The target was a DUF4102 domain-containing protein from Mesorhizobium sp., possibly a single domain of the full protein. Its binding site ran from a strand, through a loop, onto a helix with both hydrophobic and charged side chains.

Target sequence: MAHGESAVKITKRTVDAVKANGTDFYVFDSELIGFGIRVRSTGAMSYIVRYRAGSGRSAPVKRVTIAKVGKVTPDQARDVADITRVAEIRGGRLS

Starting binder, a 72-residue helical minibinder: QDDDEDEKLSIALIEMLTLLKDGKGLSAETIKKLKTEFLEYIEKNGFSDEQKEIAIKFFEVIFDIVEREKKQ

Co-folded model of the target and the binder:
Amino acid sequence: MAHGESAVKITKRTVDAVKANGTDFYVFDSELIGFGIRVRSTGAMSYIVRYRAGSGRSAPVKRVTIAKVGKVTPDQARDVADITRVAEIRGGRLS
Amino acid sequence: QDDDEDEKLSIALIEMLTLLKDGKGLSAETIKKLKTEFLEYIEKNGFSDEQKEIAIKFFEVIFDIVEREKKQ
């Protein structure tokens, strides 16, 4: 089970404080459900968003990589994540 | 590898979102041009059908938000 099940407000400060520990894990945002950081064992970090692709509890959960940390700000990543979740609500049954 | 393609899409979405936010006062015509150019980019850059659907829906949400803010 991934260590990153804890929730924390993702800010530049939070991101700068993340330390690789030889495992893959996630840090999830306390403000936006599904938004987080994937930390790889190598130390590479990427913003991600997790959402259900469709309606209902049985709809598959998808995880989309937004961008590497450092390529975009946490606020930019959160905005993309937020809009992706809204788009899922509006048209989650498109395919 | 798949992460690189997702990142390419996300960066394009972020750039478009930044332009729309920084460009308050952009005309509806300019916003429509940006939408058209963005969709052409998505079509020509080898994104999967699923990624294209995300991009289209993403832009529709952004467009609705921008339209609502202009009516304030």

The binder's first helix lay along the target's strand (Thr65 to Lys68) and reached Val72, Asp79 and Val80. Its third helix covered target Ile83, Val86 and Ala87. All structures and binding changes here were predicted by computer, not measured. Each candidate was made from, and compared with, the best design so far. Changed residues always belong to the binder.

## Candidate 1

In p.Asp6Ser + p.Glu50Arg + p.Asp64Asn, Asp6 had rested on target Thr65, while Glu50 and Asp64 had formed salt bridges with target Lys62 and Arg90. Predicted affinity held about steady, and the changes were not kept. Ser6 only grazed the strand and the bridges vanished, suggesting that they were dispensable here.

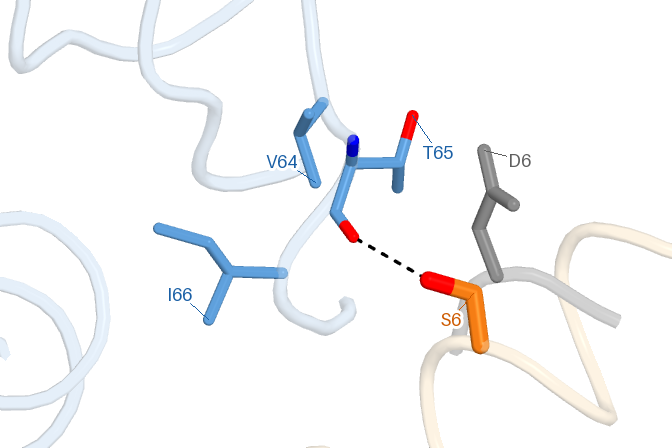
The p.Asp6Ser change near target Val64, Thr65 and Ile66, with the old side chain gray, the new one orange and target residues blue. Here and below, any dashes link polar atoms that lie close in one sampled model; the discussion ignores those that don't recur across predictions.

## Candidate 2

Before p.Glu7Gln + p.Leu17Ala + p.Lys57Arg, Glu7 had touched target Ala67 and held Lys68 by a salt bridge and a backbone hydrogen bond. Leu17 had lain against target Asp79 and Ile83, and Lys57 had brushed Ala87. The modelled complex seemed far more loosely bound, and the set was dropped. The binder could not be placed reliably, perhaps through lost charge at position 7 or lost bulk at 17.

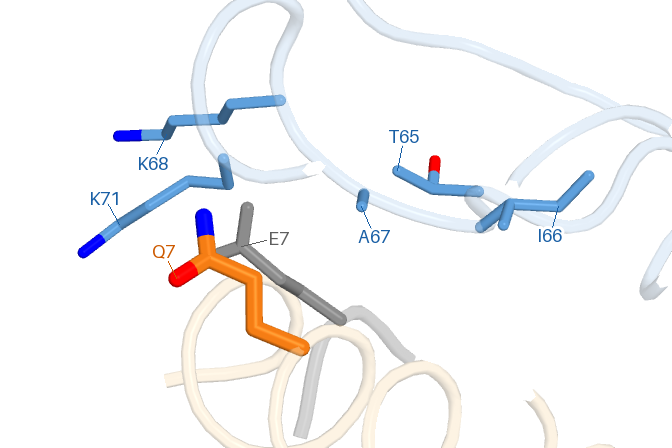
The p.Glu7Gln change near target Ala67, Lys68 and Lys71.

## Candidate 3

The pair p.Asp6Glu + p.Leu17Arg altered the residues lying against target Thr65 and against Asp79 and Ile83, respectively. Predicted engagement of the target intensified, making this the best design so far. Glu6 reached target Val64 and hydrogen-bonded to the Thr65 backbone. Arg17 kept leucine's contacts and added a salt bridge to Asp79, while binder Ile65 met Ile83. Arginine's long stem and charged tip plausibly suited this mixed surface, though either change could have helped.

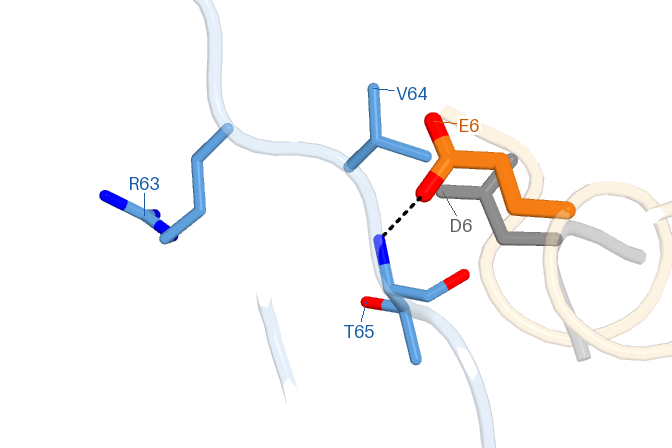
The p.Asp6Glu change near target Arg63, Val64 and Thr65.

## Candidate 4

Next came p.Glu6Asn + p.Ile54Met + p.Phe58Arg + p.Ile65Met. On the target, Glu6 had contacted Val64 and Thr65, Ile54 had met Glu88, Phe58 had covered Val80 and Ile83, and Ile65 had touched Ile83. Predicted affinity rose, and all four changes were carried forward.

Arg58 lay against target Ile83 and hydrogen-bonded to Thr84, and binder Leu13 gained contact with Ile83. The other new residues made only glancing contacts, and some polar links from the first helix disappeared. A better fit along the target helix may have outweighed these losses.

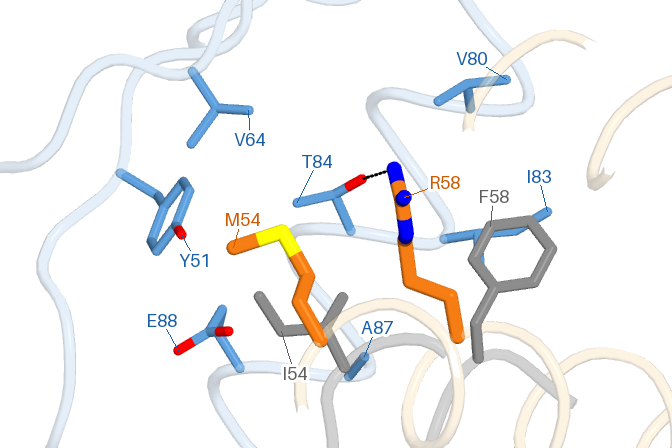
The p.Phe58Arg + p.Ile54Met changes near target Ile83, Thr84 and Glu88.

## Candidate 5

The single change p.Glu7Lys reversed the charge of the residue that bridged to target Lys68 and touched Ala67 and Lys71. The predicted complex seemed much more loosely bound, so Glu7 stayed. No dependable binding arrangement emerged. Lysine probably replaced attraction with repulsion beside the target's own lysines.

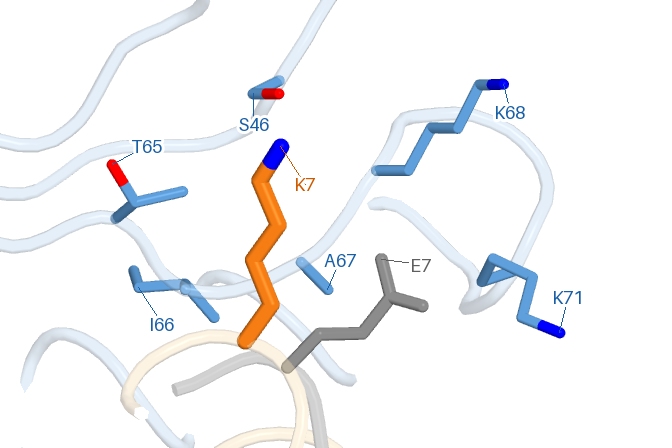
The p.Glu7Lys change near target Ala67, Lys68 and Lys71.

## Candidate 6

With p.Leu13Gln, a polar side chain replaced a leucine nestled against target Val80 and Ile83. Computed engagement waned, and Leu13 was retained. Gln13 reached Val80 but not Ile83, and its amide was probably a poor match for this hydrophobic patch.

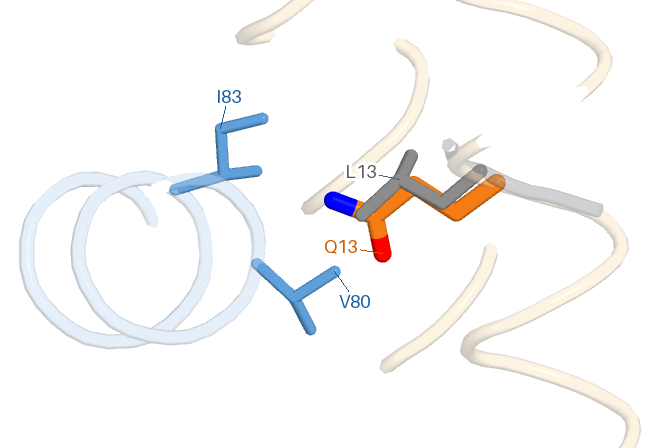
The p.Leu13Gln change near target Val80 and Ile83.

## Candidate 7

In p.Leu13Tyr + p.Arg58Phe, rings replaced both that leucine and the arginine that met target Ile83 and Thr84. Predicted affinity fell sharply, and neither change was kept. Tyr13 spread onto target Asp79, while Phe58 added Ala87 but could not hydrogen-bond to Thr84. Despite the wider contact, two rigid rings may have fitted poorly around Ile83.

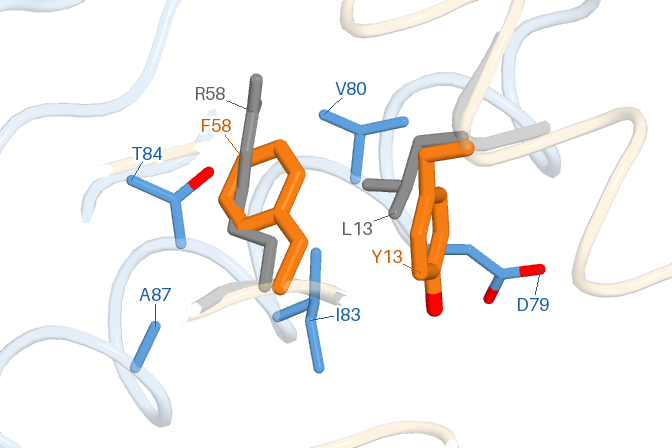
The p.Arg58Phe + p.Leu13Tyr changes near target Val80, Ile83 and Thr84.

## Candidate 8

The change p.Glu29Ala affected a second-helix residue with no lasting target contact. The modelled complex seemed about as tightly bound, and Glu29 stayed. Ala29 also lay away from the interface, which likely explained the indifference.

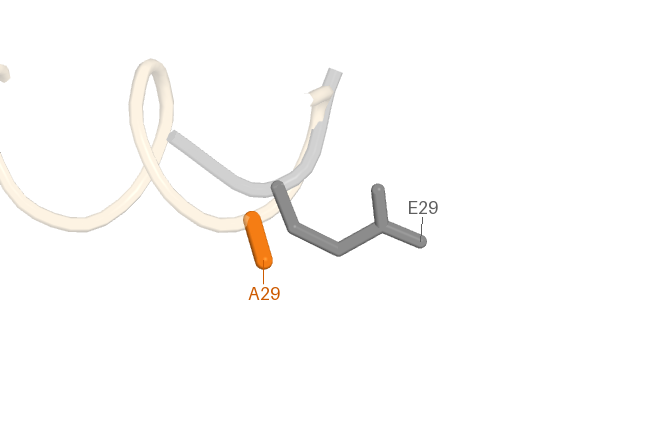
The p.Glu29Ala change, with no target residue close enough to draw.

## Candidate 9

The set p.Asn6Tyr + p.Ile11Trp + p.Met54Asn + p.Arg58Thr replaced light contacts with the target's strand, Val72 and Glu88, along with the Arg58 hold on Ile83 and Thr84. Predicted engagement waned greatly, and the set was discarded. The binder's position became uncertain, so neither the added bulk nor the shortened side chains could be singled out.

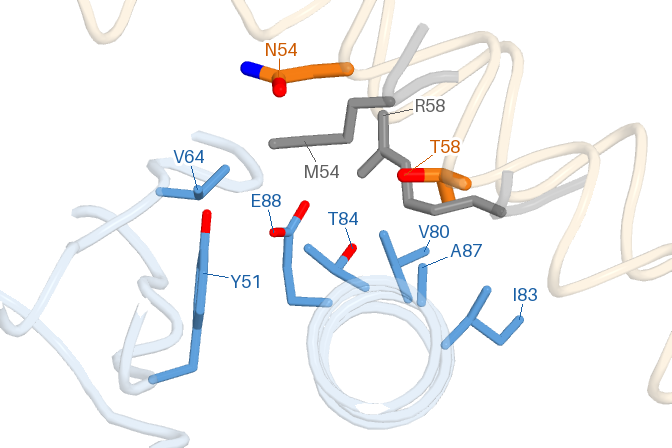
The p.Arg58Thr + p.Met54Asn changes near target Ile83, Thr84 and Glu88.

## Candidate 10

Before p.Asp3Leu + p.Leu13Tyr + p.Ile62Val, Asp3 had hydrogen-bonded to target Thr65, Leu13 had touched Val80 and Ile83, and Ile62 had met Ile83. Computed affinity held roughly steady, and the changes were not adopted. Leu3 still touched Thr65, whose backbone gained a hydrogen bond from binder Asn6. Tyr13 kept Ile83, which Val62 only skimmed. Tyrosine thus seemed tolerable here, hinting that candidate 7 had suffered from Phe58 or from the combination.

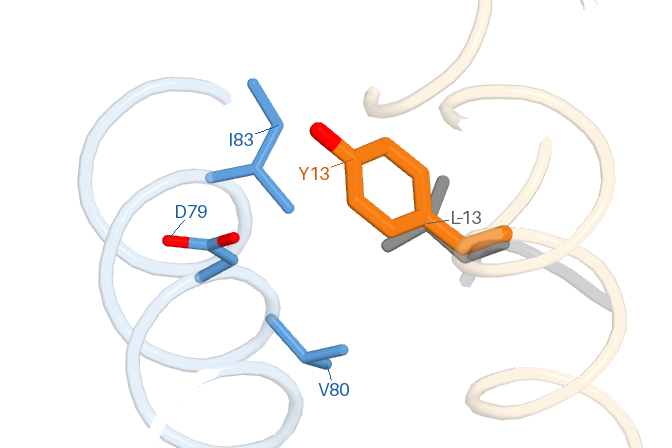
The p.Leu13Tyr change near target Asp79, Val80 and Ile83.

## Candidate 11

In p.Ser10Met + p.Arg58Asn + p.Glu60Arg + p.Met65Ile, Ser10 had hydrogen-bonded to the target's Ile66 backbone, and Arg58 to Thr84. Glu60 and Met65 had brushed target Arg90 and Ile83. The predicted complex seemed more loosely bound, and the set was dropped.

Met10 touched Ile66 without the hydrogen bond, binder Asp3 left Thr65, Arg60 made no lasting contact, and Ile65 still brushed Ile83. Asn58 did hydrogen-bond to Thr84, so that bond alone appeared insufficient. A poorer fit on the strand may have contributed.

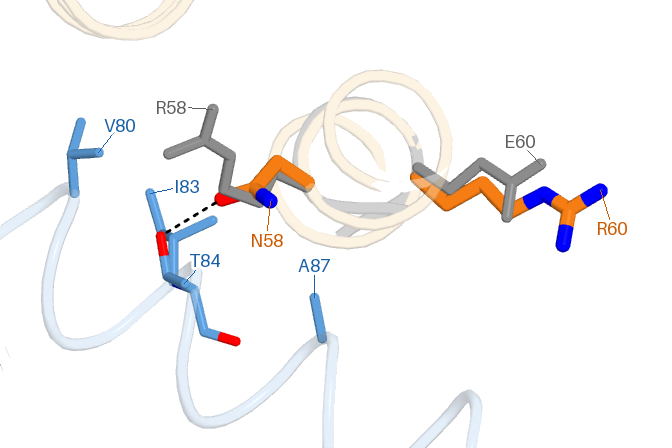
The p.Arg58Asn + p.Glu60Arg changes near target Ile83, Thr84 and Ala87.

## Candidate 12

The change p.Ile62Met put an unbranched side chain in place of one resting on target Ile83. Modelled engagement intensified, and this became the best design so far. Met62 kept that contact and binder Met65 gained target Val86, although the bridge from binder Glu50 to target Lys62 was lost. Flexible methionine may have let the helices settle together better.

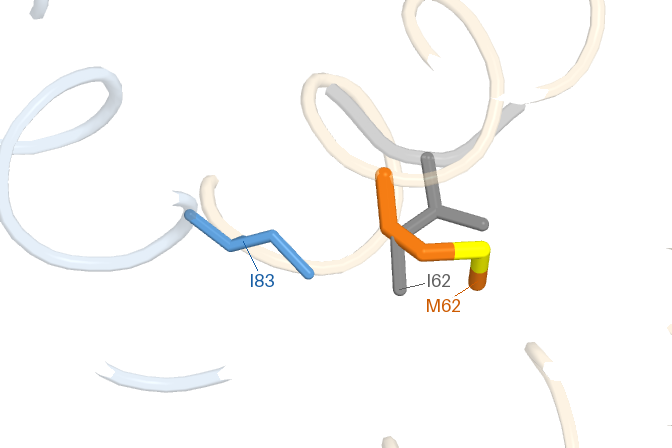
The p.Ile62Met change beside target Ile83.

## Candidate 13

Before p.Leu13Ile + p.Glu60Pro + p.Val61Ala + p.Met62Ile, Leu13, Val61 and Met62 had surrounded target Ile83, with Val61 also covering Val86 and Ala87. Glu60 had been free of the target. Predicted affinity fell steeply, and the set was rejected. Ile13 made only faint contact, Ala61 retained just Ala87, and Ile62 still met Ile83. Thinner hydrophobic cover, helix distortion by Pro60 and the loss of methionine could all have contributed.

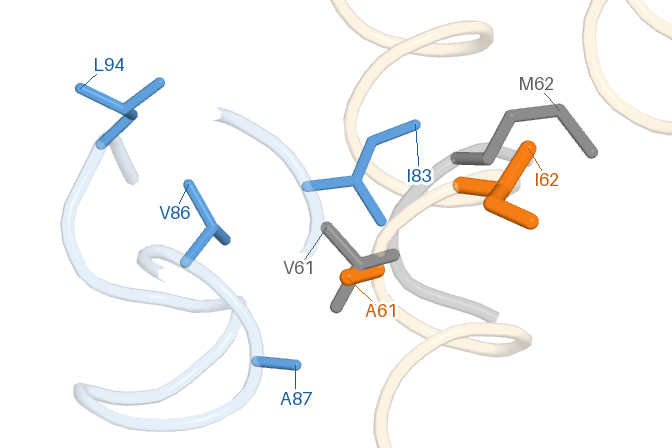
The p.Val61Ala + p.Met62Ile changes near target Ile83, Val86 and Ala87.

## Candidate 14

In p.Asp2Ile + p.Lys32Arg + p.Lys57Pro, only Lys57 had approached the target, lightly touching Ala87 and Leu94. The modelled complex seemed more tightly bound, and all three changes were carried forward. Pro57 grazed Ala87, while Ile2 and Arg32 stayed clear. Binder Asp4 lost its bridge to target Lys68, and Arg58 left Ile83. These contacts did not explain the gain.

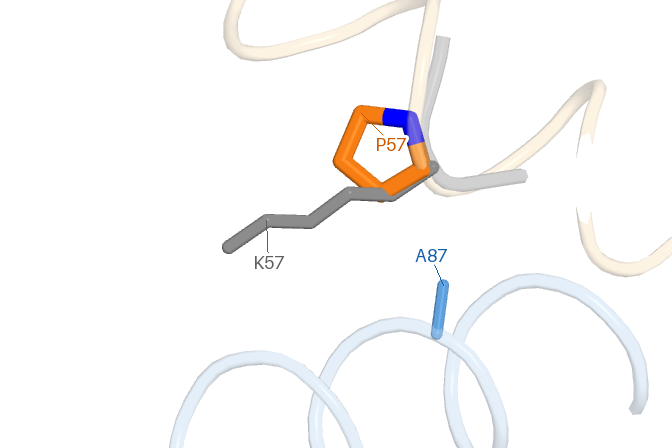
The p.Lys57Pro change beside target Ala87.

## Candidate 15

The set p.Leu19Lys + p.Phe38Met + p.Met54Val changed residues without persistent target contacts. Predicted engagement waned, and the set was not kept. Val54 brushed target Glu88 and the first helix even gained contacts. The cost may have lain in the binder's own fold, though the interface offered no explanation.

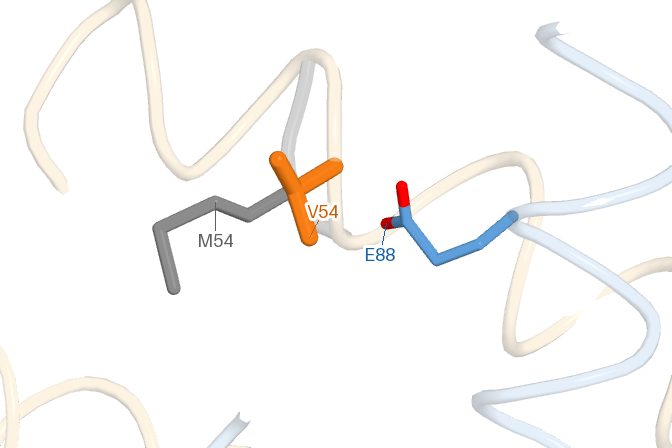
The p.Met54Val change beside target Glu88.

## Candidate 16

Before p.Asp3Ser + p.Glu7Trp + p.Arg58Val, Asp3 had hydrogen-bonded to target Thr65, Glu7 had held Lys68, and Arg58 had lain across Thr84 and Ala87. Computed affinity fell heavily, and the changes were dropped. No reliable placement was found, consistent with earlier replacements of Glu7, although the other changes may have mattered.

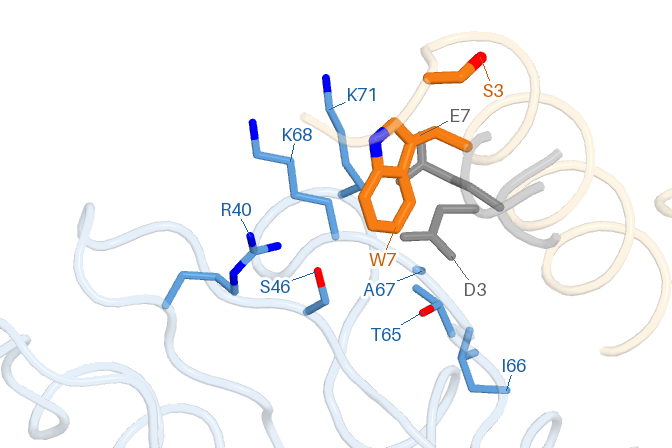
The p.Glu7Trp + p.Asp3Ser changes near target Thr65, Ala67 and Lys68.

## Candidate 17

The pair p.Arg58Tyr + p.Glu60Lys altered the contact with target Thr84 and Ala87 and a faint one with Arg90. The predicted complex seemed far more loosely bound, and neither change was kept. Tyr58 turned to target Val80 and Ile83, and Lys60 had no lasting partner. The first helix gained polar links, but binder Val61 lost Val86 and Met62 lost Ile83, suggesting that the ring had displaced its neighbours.

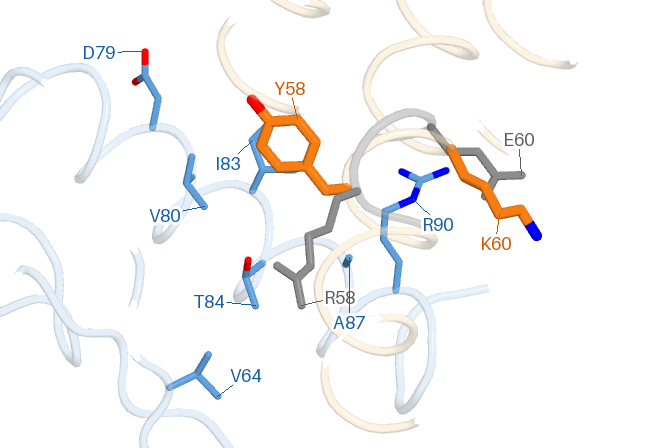
The p.Arg58Tyr + p.Glu60Lys changes near target Val80, Ile83, Thr84 and Arg90.

## Candidate 18

In p.Glu7Leu + p.Ile14Val + p.Arg17Met + p.Glu60Leu, Glu7 and Arg17 had bridged to target Lys68 and Asp79. Ile14 had sat against target Val72, Gln76 and Val80, and Glu60 had skimmed Arg90. Modelled engagement waned drastically, and the set was discarded. The binder had no trustworthy position, plausibly because both salt bridges were removed as the hydrophobic contact shrank.

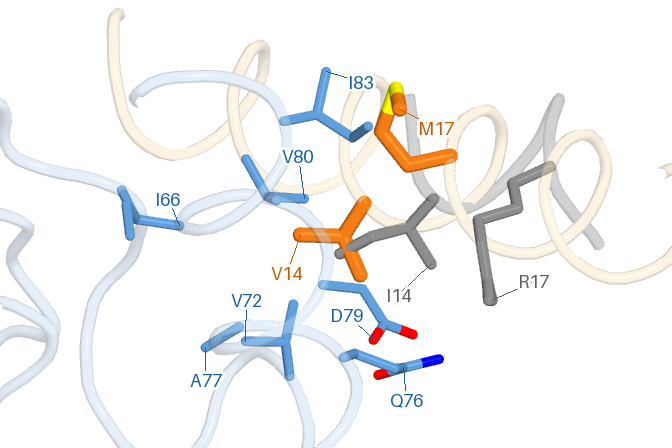
The p.Ile14Val + p.Arg17Met changes near target Val72, Gln76, Asp79 and Val80.

## The resulting design

Candidate 14 was the best overall, with a confidently modelled interface and far stronger predicted binding than the start. It carried p.Asp2Ile + p.Asp6Asn + p.Leu17Arg + p.Lys32Arg + p.Ile54Met + p.Lys57Pro + p.Phe58Arg + p.Ile62Met + p.Ile65Met.

Final binder sequence: QIDDENEKLSIALIEMRTLLKDGKGLSAETIRKLKTEFLEYIEKNGFSDEQKEMAIPRFEVMFDMVEREKKQ

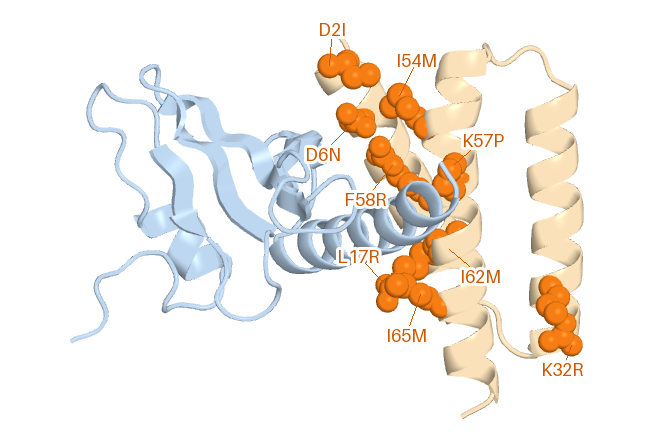
The final complex, with the target pale blue, the binder pale orange and side chains that differ from the start as orange spheres.

## What the predictions favored

At the target's strand, the predictions favored acidic binder Glu7 facing Lys68. Binder Ser10 and Asp3 supplied hydrogen bonds to target Ile66 and Thr65, though Asp3 seemed replaceable.

Along the target's helix, they favored hydrophobic cover of Val80, Ile83 and Val86 by binder Leu13, Ile14, Val61, Met62 and Met65, with direct support for leucine over glutamine at 13 and methionine over isoleucine at 62. Long, basic side chains appeared to suit the margins, with binder Arg17 at target Asp79 and Arg58 across Thr84 and Ala87, though neither was tested alone. The bridge from binder Asp64 to target Arg90 persisted but seemed less important.

The clearest thing to avoid was a positive charge at binder position 7. Sets that otherwise removed Glu7, replaced Arg58 or trimmed Ile14 or Val61 were also predicted to bind more weakly, and extra contacts alone did not reliably signal a better design.